Nanobody mutations against the chaperone NapD

The target is NapD from Gammaproteobacteria: MAICSLIVQANPQCLDTVKESLGAMKGVEVHAHNEQGKMVVSIDHPSRTYCSQAMSDMTQIQGVMSTSLVYEYQEDLEPGFASK

The starting nanobody, numbered sequentially along its chain: EVQLVESGGGLVQPGGSLRLSCAASGFALFIPRAAWFRQAPGKEREFVAESILGHYYRYGASVVGRFTMSRDDSKNTVYLQMNSLRAEDTAVYYCAALIFYYDGGVHEYWGQGTLVTVSS

A model of the two together, with the target as the first chain:
């Protein structure tokens, strides 16, 4: 299992259509957005390479200006919180 | 500023149950990962459970089958249901979470802990 959390910057006037297009992608969920067009998005897929492909595909959506990977979780790694 | 606040700890008899809560106070935009850890006196901190996106849950070998983690995103709260408690479960239980914001910053937060004592 691989999970990527990212910020998608969209044109603020295209938020509804971008949100709809993102939600149609396999394993993609939109969690929040602001008035400036920043969107909190997760990608949840068994394939570790899917996140890269999905992020690339997102840049092809009309109204999407950029994607930025914020956090990546991979099940094969040890539980990863830093020690307090 | 976000703070994690654990609650629900206390004294319980062997075989009993407790439910721990961890609430994020303040503004928490998105919590992709949350976890429970515990530390008994004289021992290293031990992984107990984690939640990924609220869809996937993992448990430490010593608690699997007895502890169940859940979360309520509308309240920014995670829970740990502890059943069939044993003396070996006595520890301070800590909540941890990763929280990120629109600027792309990811921050790790830890609570101050809640004491669970399992004793007859």
């Amino acid at each position: 299992m691989a999970i990527c959390s990212l910020i998608v910057q969209a044109n603020p006037q295209c938020l509804d259509t971008v949100k709809e297009s993102l939600g149609a992608m396999k394993g993609v969920e939109v969690h929040a957005h602001n008035e400036q067009g920043k969107m909190v998005v997760s990608i949840d897929h068994p394939s570790r390479t899917y996140c890269s492909q999905a992020m690339s595909d997102m840049t092809q959506i009309q109204g999407v200006m950029s994607t930025s990977l914020v956090y990546e979780y991979q099940e094969d790694l040890e539980p990863g919180f830093a020690s307090k | 500023e976000v703070q994690l606040v654990e609650s629900g700890g206390g004294l319980v008899q062997p075989g009993g149950s407790l439910r721990l809560s961890c609430a994020a106070s303040g503004f928490a935009l998105f919590i992709p990962r949350a976890a429970w850890f515990r530390q008994a006196p004289g021992k290293e901190r031990e992984f107990v459970a984690e939640s990924i996106l609220g869809h996937y849950y993992r448990y430490g070998a010593s608690v699997v089958g007895r502890f169940t983690m859940s979360r309520d995103d509308s309240k920014n709260t995670v829970y740990l249901q502890m059943n069939s408690l044993r003396a070996e479960d006595t520890a301070v239980y800590y909540c941890a979470a990763l929280i990120f914001y629109y600027d792309g910053g990811v921050h790790e937060y830890w609570g101050q802990g809640t004491l669970v004592t399992v004793s007859s």

All structures and binding outcomes here are computed predictions, not measurements.

Step 1. The starting design is the incumbent, the best so far. Its F30 in CDR1 rests on target H31 and V40, and L98 in CDR3 on target Y71 and F81. What does F30V+L98V do?

Result: Computed binding goes down, and no reliable complex emerges. The shorter valines may leave gaps, though either mutation could be responsible.

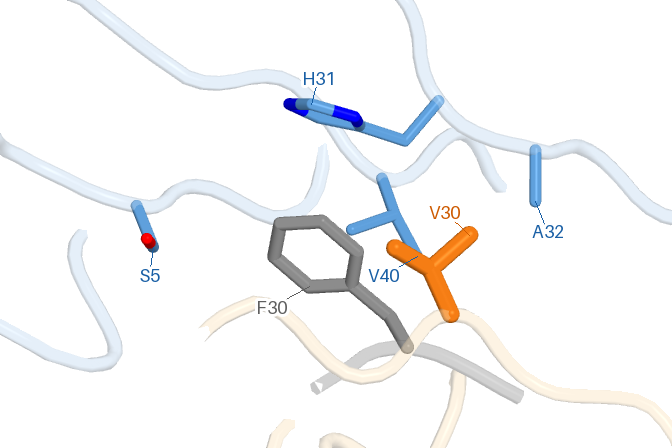
F30V near target S5, H31, A32 and V40, with the old side chain gray, the new one orange and the target's residues blue. The close-ups each come from a single predicted structure, whose polar contacts are dashed; the description keeps to bonds found in a majority of the models.

Step 2. F30L+E108R again replaces the ring on target H31 and V40, along with a CDR3 glutamate that touches target F81 and hydrogen-bonds to the A82 backbone. How does it fare?

Result: The pair is predicted to be very harmful, leaving the binder's placement uncertain. Either the missing ring or the reversed charge could explain it.

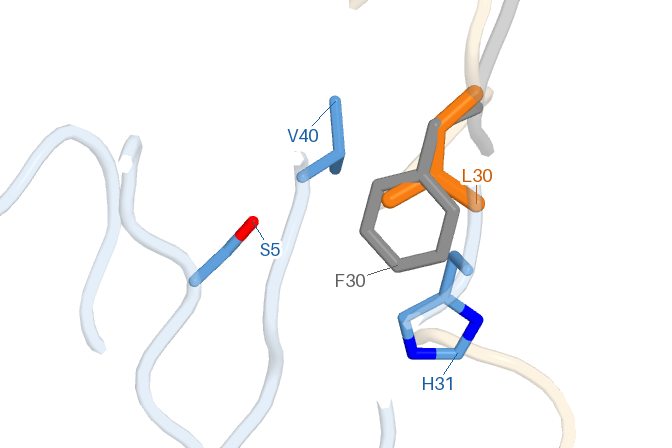
F30L beside target S5, H31 and V40.

Step 3. G104 in CDR3 only grazes target I7 and V70. What happens with G104F?

Result: The modelled interaction gets weaker. The ring finds no lasting contact, and although binder D103 gains a salt bridge to target K38, binder F47 leaves target P79. The loop may need glycine's flexibility.

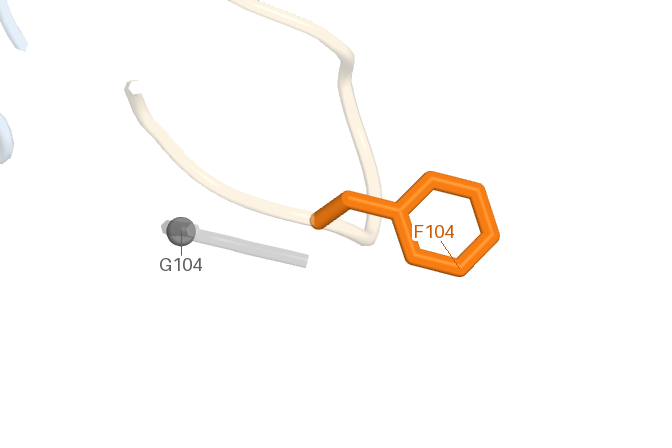
G104F, with the old binder laid onto the new pose and no target residue close enough to draw.

Step 4. Y56 in CDR2 lies against target M1, I3 and D44, hydrogen-bonding to D44. What follows from Y56V?

Result: The design is less likely to bind, by the model. Valine just brushes I3, probably lacking the reach and polar tip to engage D44. Binder R33 gains a salt bridge to target E78, while binder F47 loses target P79.

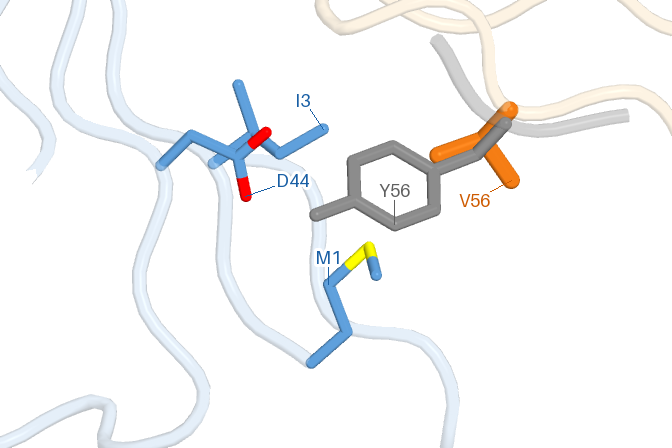
Y56V with target M1, I3 and D44.

Step 5. R58 in CDR2 hydrogen-bonds to target Y73, and E108 holds target F81 and the A82 backbone. How does R58P+E108H compare?

Result: It is predicted to diminish binding. Proline scarcely meets Y73, and histidine keeps F81 but not the bond to A82. Binder Y102 also loses its bond to the target H33 backbone. These lost hydrogen bonds may outweigh some new packing elsewhere.

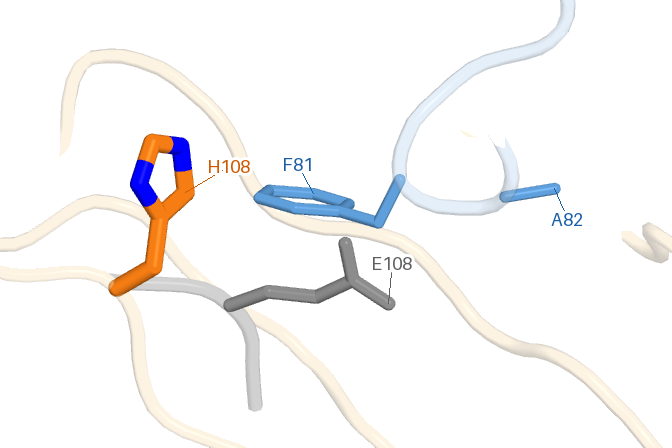
E108H next to target F81 and A82.

Step 6. G105 in CDR3 has no consistent contact with the target. What does G105D do?

Result: Computed binding goes up, and G105D joins the incumbent. The aspartate only skims target V70, so contacts do not explain the gain. It might steady the loop.

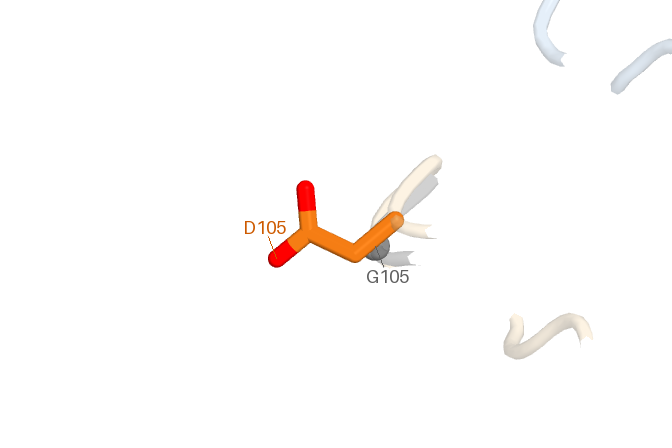
G105D, with no target residue near enough to draw.

Step 7. R58 now hydrogen-bonds to the backbone of target E75, while L98 sits on target Y71 and F81. What comes of R58N+L98E?

Result: The pair is predicted to be harmful. N58 bonds to target Y73. E98 keeps F81 and bonds to Y71, but binder R33 loses its own bond to Y71. A charge among these rings may be costly, though this step cannot separate the mutations.

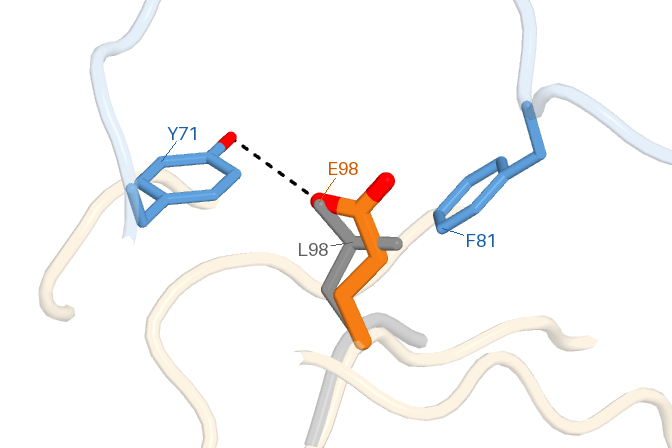
L98E with target Y71 and F81.

Step 8. F30Y+R33H+Y56A+G104L alters all three CDRs. F30 covers target H31 and V40, and R33 bonds to target Y71 and touches Y73 and F81. Y56 engages target M1, I3 and D44, and G104 grazes I7 and V70. What is the effect?

Result: The modelled interaction gets much weaker, with no dependable pose. Shortening Y56 and enlarging G104 echo earlier losses, but no single cause can be identified.

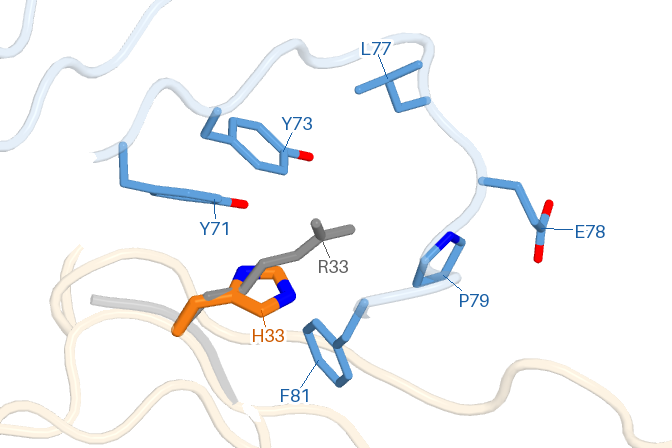
R33H, with the variant laid onto the earlier design's pose, near target Y71, Y73, L77, E78, P79 and F81.

Step 9. In CDR3, F100 lies on target S5, L6, I7, V40 and V70. Y102 contacts target H33, N34, K38 and V40, bonding to the backbone of the first two. What about F100W+Y102E?

Result: Computed binding falls sharply, and the model cannot place the binder with confidence. Tryptophan may crowd the site, or glutamate may fail to replace tyrosine's broad packing.

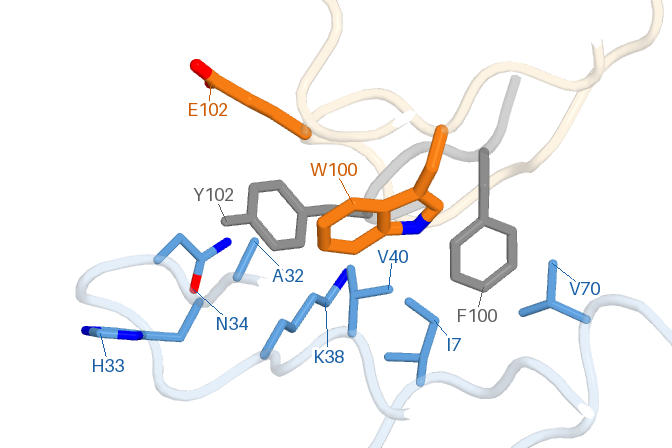
F100W+Y102E among target I7, A32, H33, N34, K38, V40 and V70.

Step 10. What does L98E do alone, replacing the leucine on target Y71 and F81?

Result: It is predicted to diminish binding. Glutamate still touches both rings, so the likely cost is placing a charge against a surface better suited to a hydrophobic side chain.

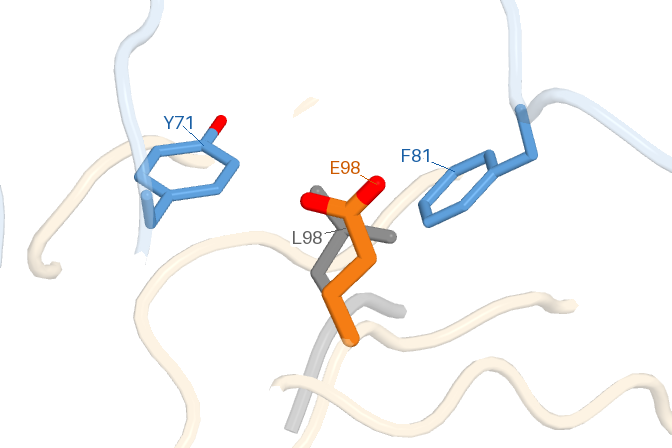
L98E against target Y71 and F81.

Step 11. And what does R58N do alone, replacing the arginine bonded to the target E75 backbone?

Result: It is predicted to be harmless, with binding about level, and the incumbent stays. Asparagine bonds to target Y73 instead, apparently a fair trade, and binder W110 picks up target K84. This points to L98E as the problem in step 7.

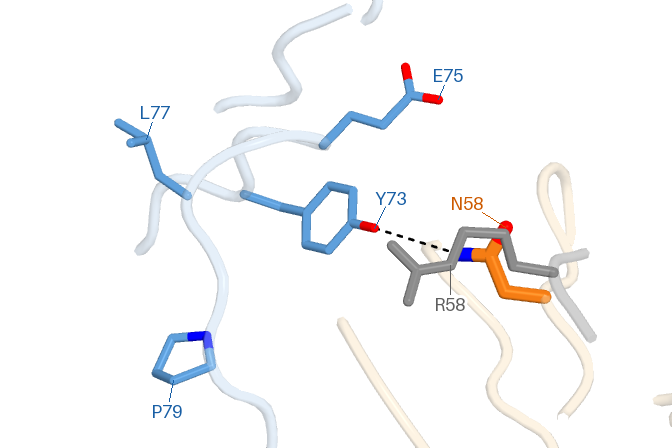
R58N near target Y73, E75, L77 and P79.

Step 12. Y56F+R58D+F100Y+G104A changes the residue bonded to target D44, the one bonded to target E75, the ring on the target patch around I7 and V40, and the glycine skimming I7 and V70. How does it fare?

Result: The design is far less likely to bind, by the model. F56, D58 and A104 make no stable contacts, Y100 keeps only target I7, V40 and V70, and binder E50 loses its bond to target Y73. F56 has no hydroxyl for D44, and D58 may be repelled by E75, but neither effect is isolated.

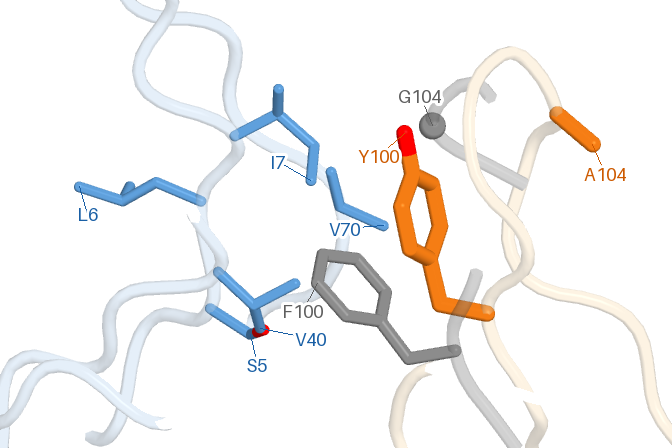
F100Y+G104A with target S5, L6, I7, V40 and V70.

Step 13. P32 in CDR1 touches target Y71, and L53 in CDR2 touches target I3 and S42. G54 has no regular partner, and Y101 in CDR3 barely reaches target I7. What does P32I+L53I+G54P+Y101D do?

Result: It is predicted to boost binding greatly, and all four mutations enter the incumbent. The pose shifts: I32 meets target V40, I53 keeps I3 and S42, P54 rests on target H31, and D101 has no lasting contact. Binder L29 and F30 gain target N34 and A32, respectively, while binder R33 and E50 lose their hydrogen bonds to target Y71 and Y73. A better nonpolar fit on the target's strands may be the reason, with credit going to the set.

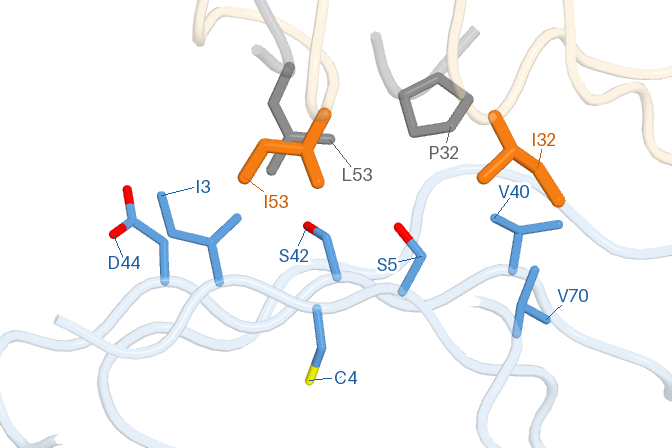
L53I+P32I with target I3, C4, S5, V40, S42, D44 and V70.

Step 14. F100 now lies against target I7, H33, N34, K38 and V40. What happens with F100W alone?

Result: Computed binding goes down. Tryptophan adds target A32, and the binder G104 backbone bonds to target K38, but binder L29 and Y102 lose their packing and backbone bond, respectively, with target N34. The larger ring probably displaces its neighbors.

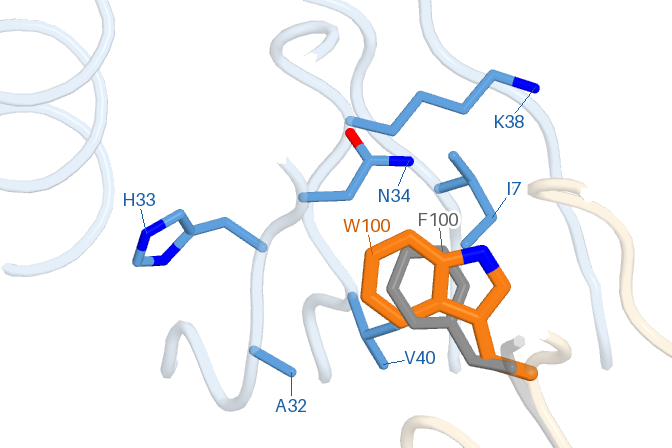
F100W among target I7, A32, H33, N34, K38 and V40.

Step 15. Y56 now touches only target I3, and A96, at the base of CDR3, touches target F81. What follows from Y56K+A96L?

Result: The modelled interaction gets stronger, and both mutations are carried forward. Lysine keeps I3 and forms a salt bridge with target D44, while L96 has no consistent contact. Binder R33 and E50 gain bonds to target Y71, though several contacts with target P79 and F81 disappear. The charge pairing is a plausible cause, but K56 is not tested alone.

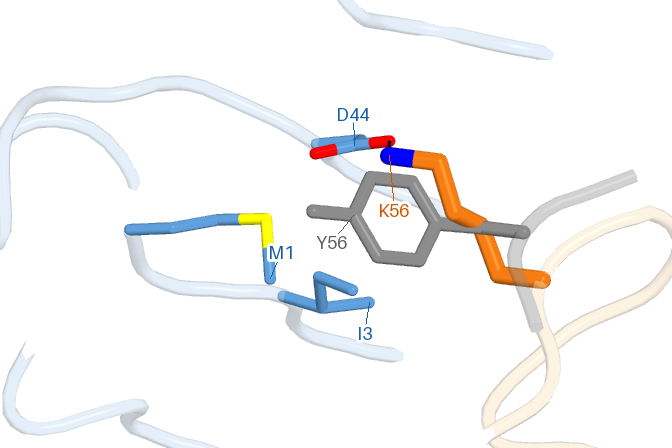
Y56K beside target M1, I3 and D44.

Step 16. F30 covers target H31, A32 and V40. In CDR3, L98 touches target V70, D103 grazes target N34, and V106 rests on target I7 and V70. What is the effect of F30E+L98P+D103N+V106S?

Result: The set is predicted to be very harmful, and no trustworthy pose remains. Replacing three hydrophobic contact residues with a charge, a proline and a small polar group probably strips away too much packing.

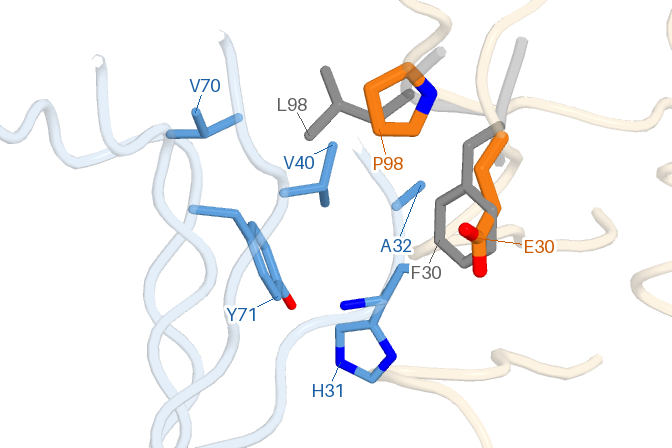
F30E+L98P near target H31, A32, V40, V70 and Y71.

The best design comes from step 15 and carries P32I+L53I+G54P+Y56K+A96L+Y101D+G105D. It has a confidently modelled interface and is predicted to bind far better than the start.

Its sequence is: EVQLVESGGGLVQPGGSLRLSCAASGFALFIIRAAWFRQAPGKEREFVAESIIPHKYRYGASVVGRFTMSRDDSKNTVYLQMNSLRAEDTAVYYCLALIFDYDGDVHEYWGQGTLVTVSS

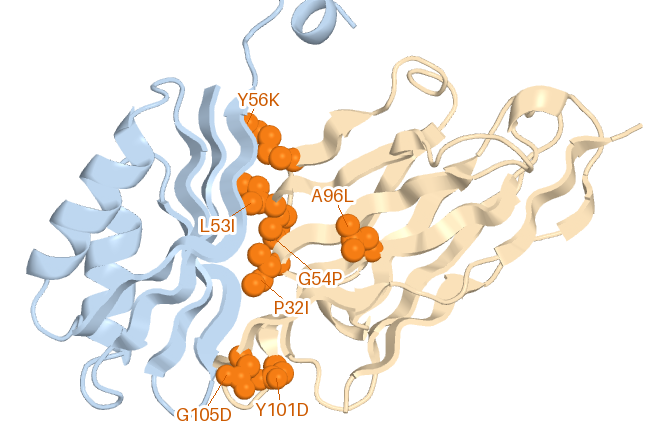
The whole final complex, with the target pale blue, the binder pale orange and side chains that differ from the start as orange spheres.

The predictions favor hydrophobic coverage of NapD's strands. Binder F30, I32 and F100 converge on target V40, with F30 and P54 against target H31. Binder I52 and I53 cover target I3, and L98 and V106 meet target V70. Phenylalanine suits position 100 better than tryptophan. Every variant replacing F30 fares worse, although each includes other mutations.

Around this patch, the predictions favor polar partners: a long side chain at binder position 56, such as lysine, that can pair with target D44, hydrogen bonds from binder R33 and E50 to target Y71, and a backbone bond from binder Y102 to target N34. They also favor aspartate over glycine at binder position 105, for unclear reasons. In the earlier pose, position 58 tolerates asparagine, while valine at 56, glutamate at 98 and phenylalanine at 104 each lower computed binding and are best avoided.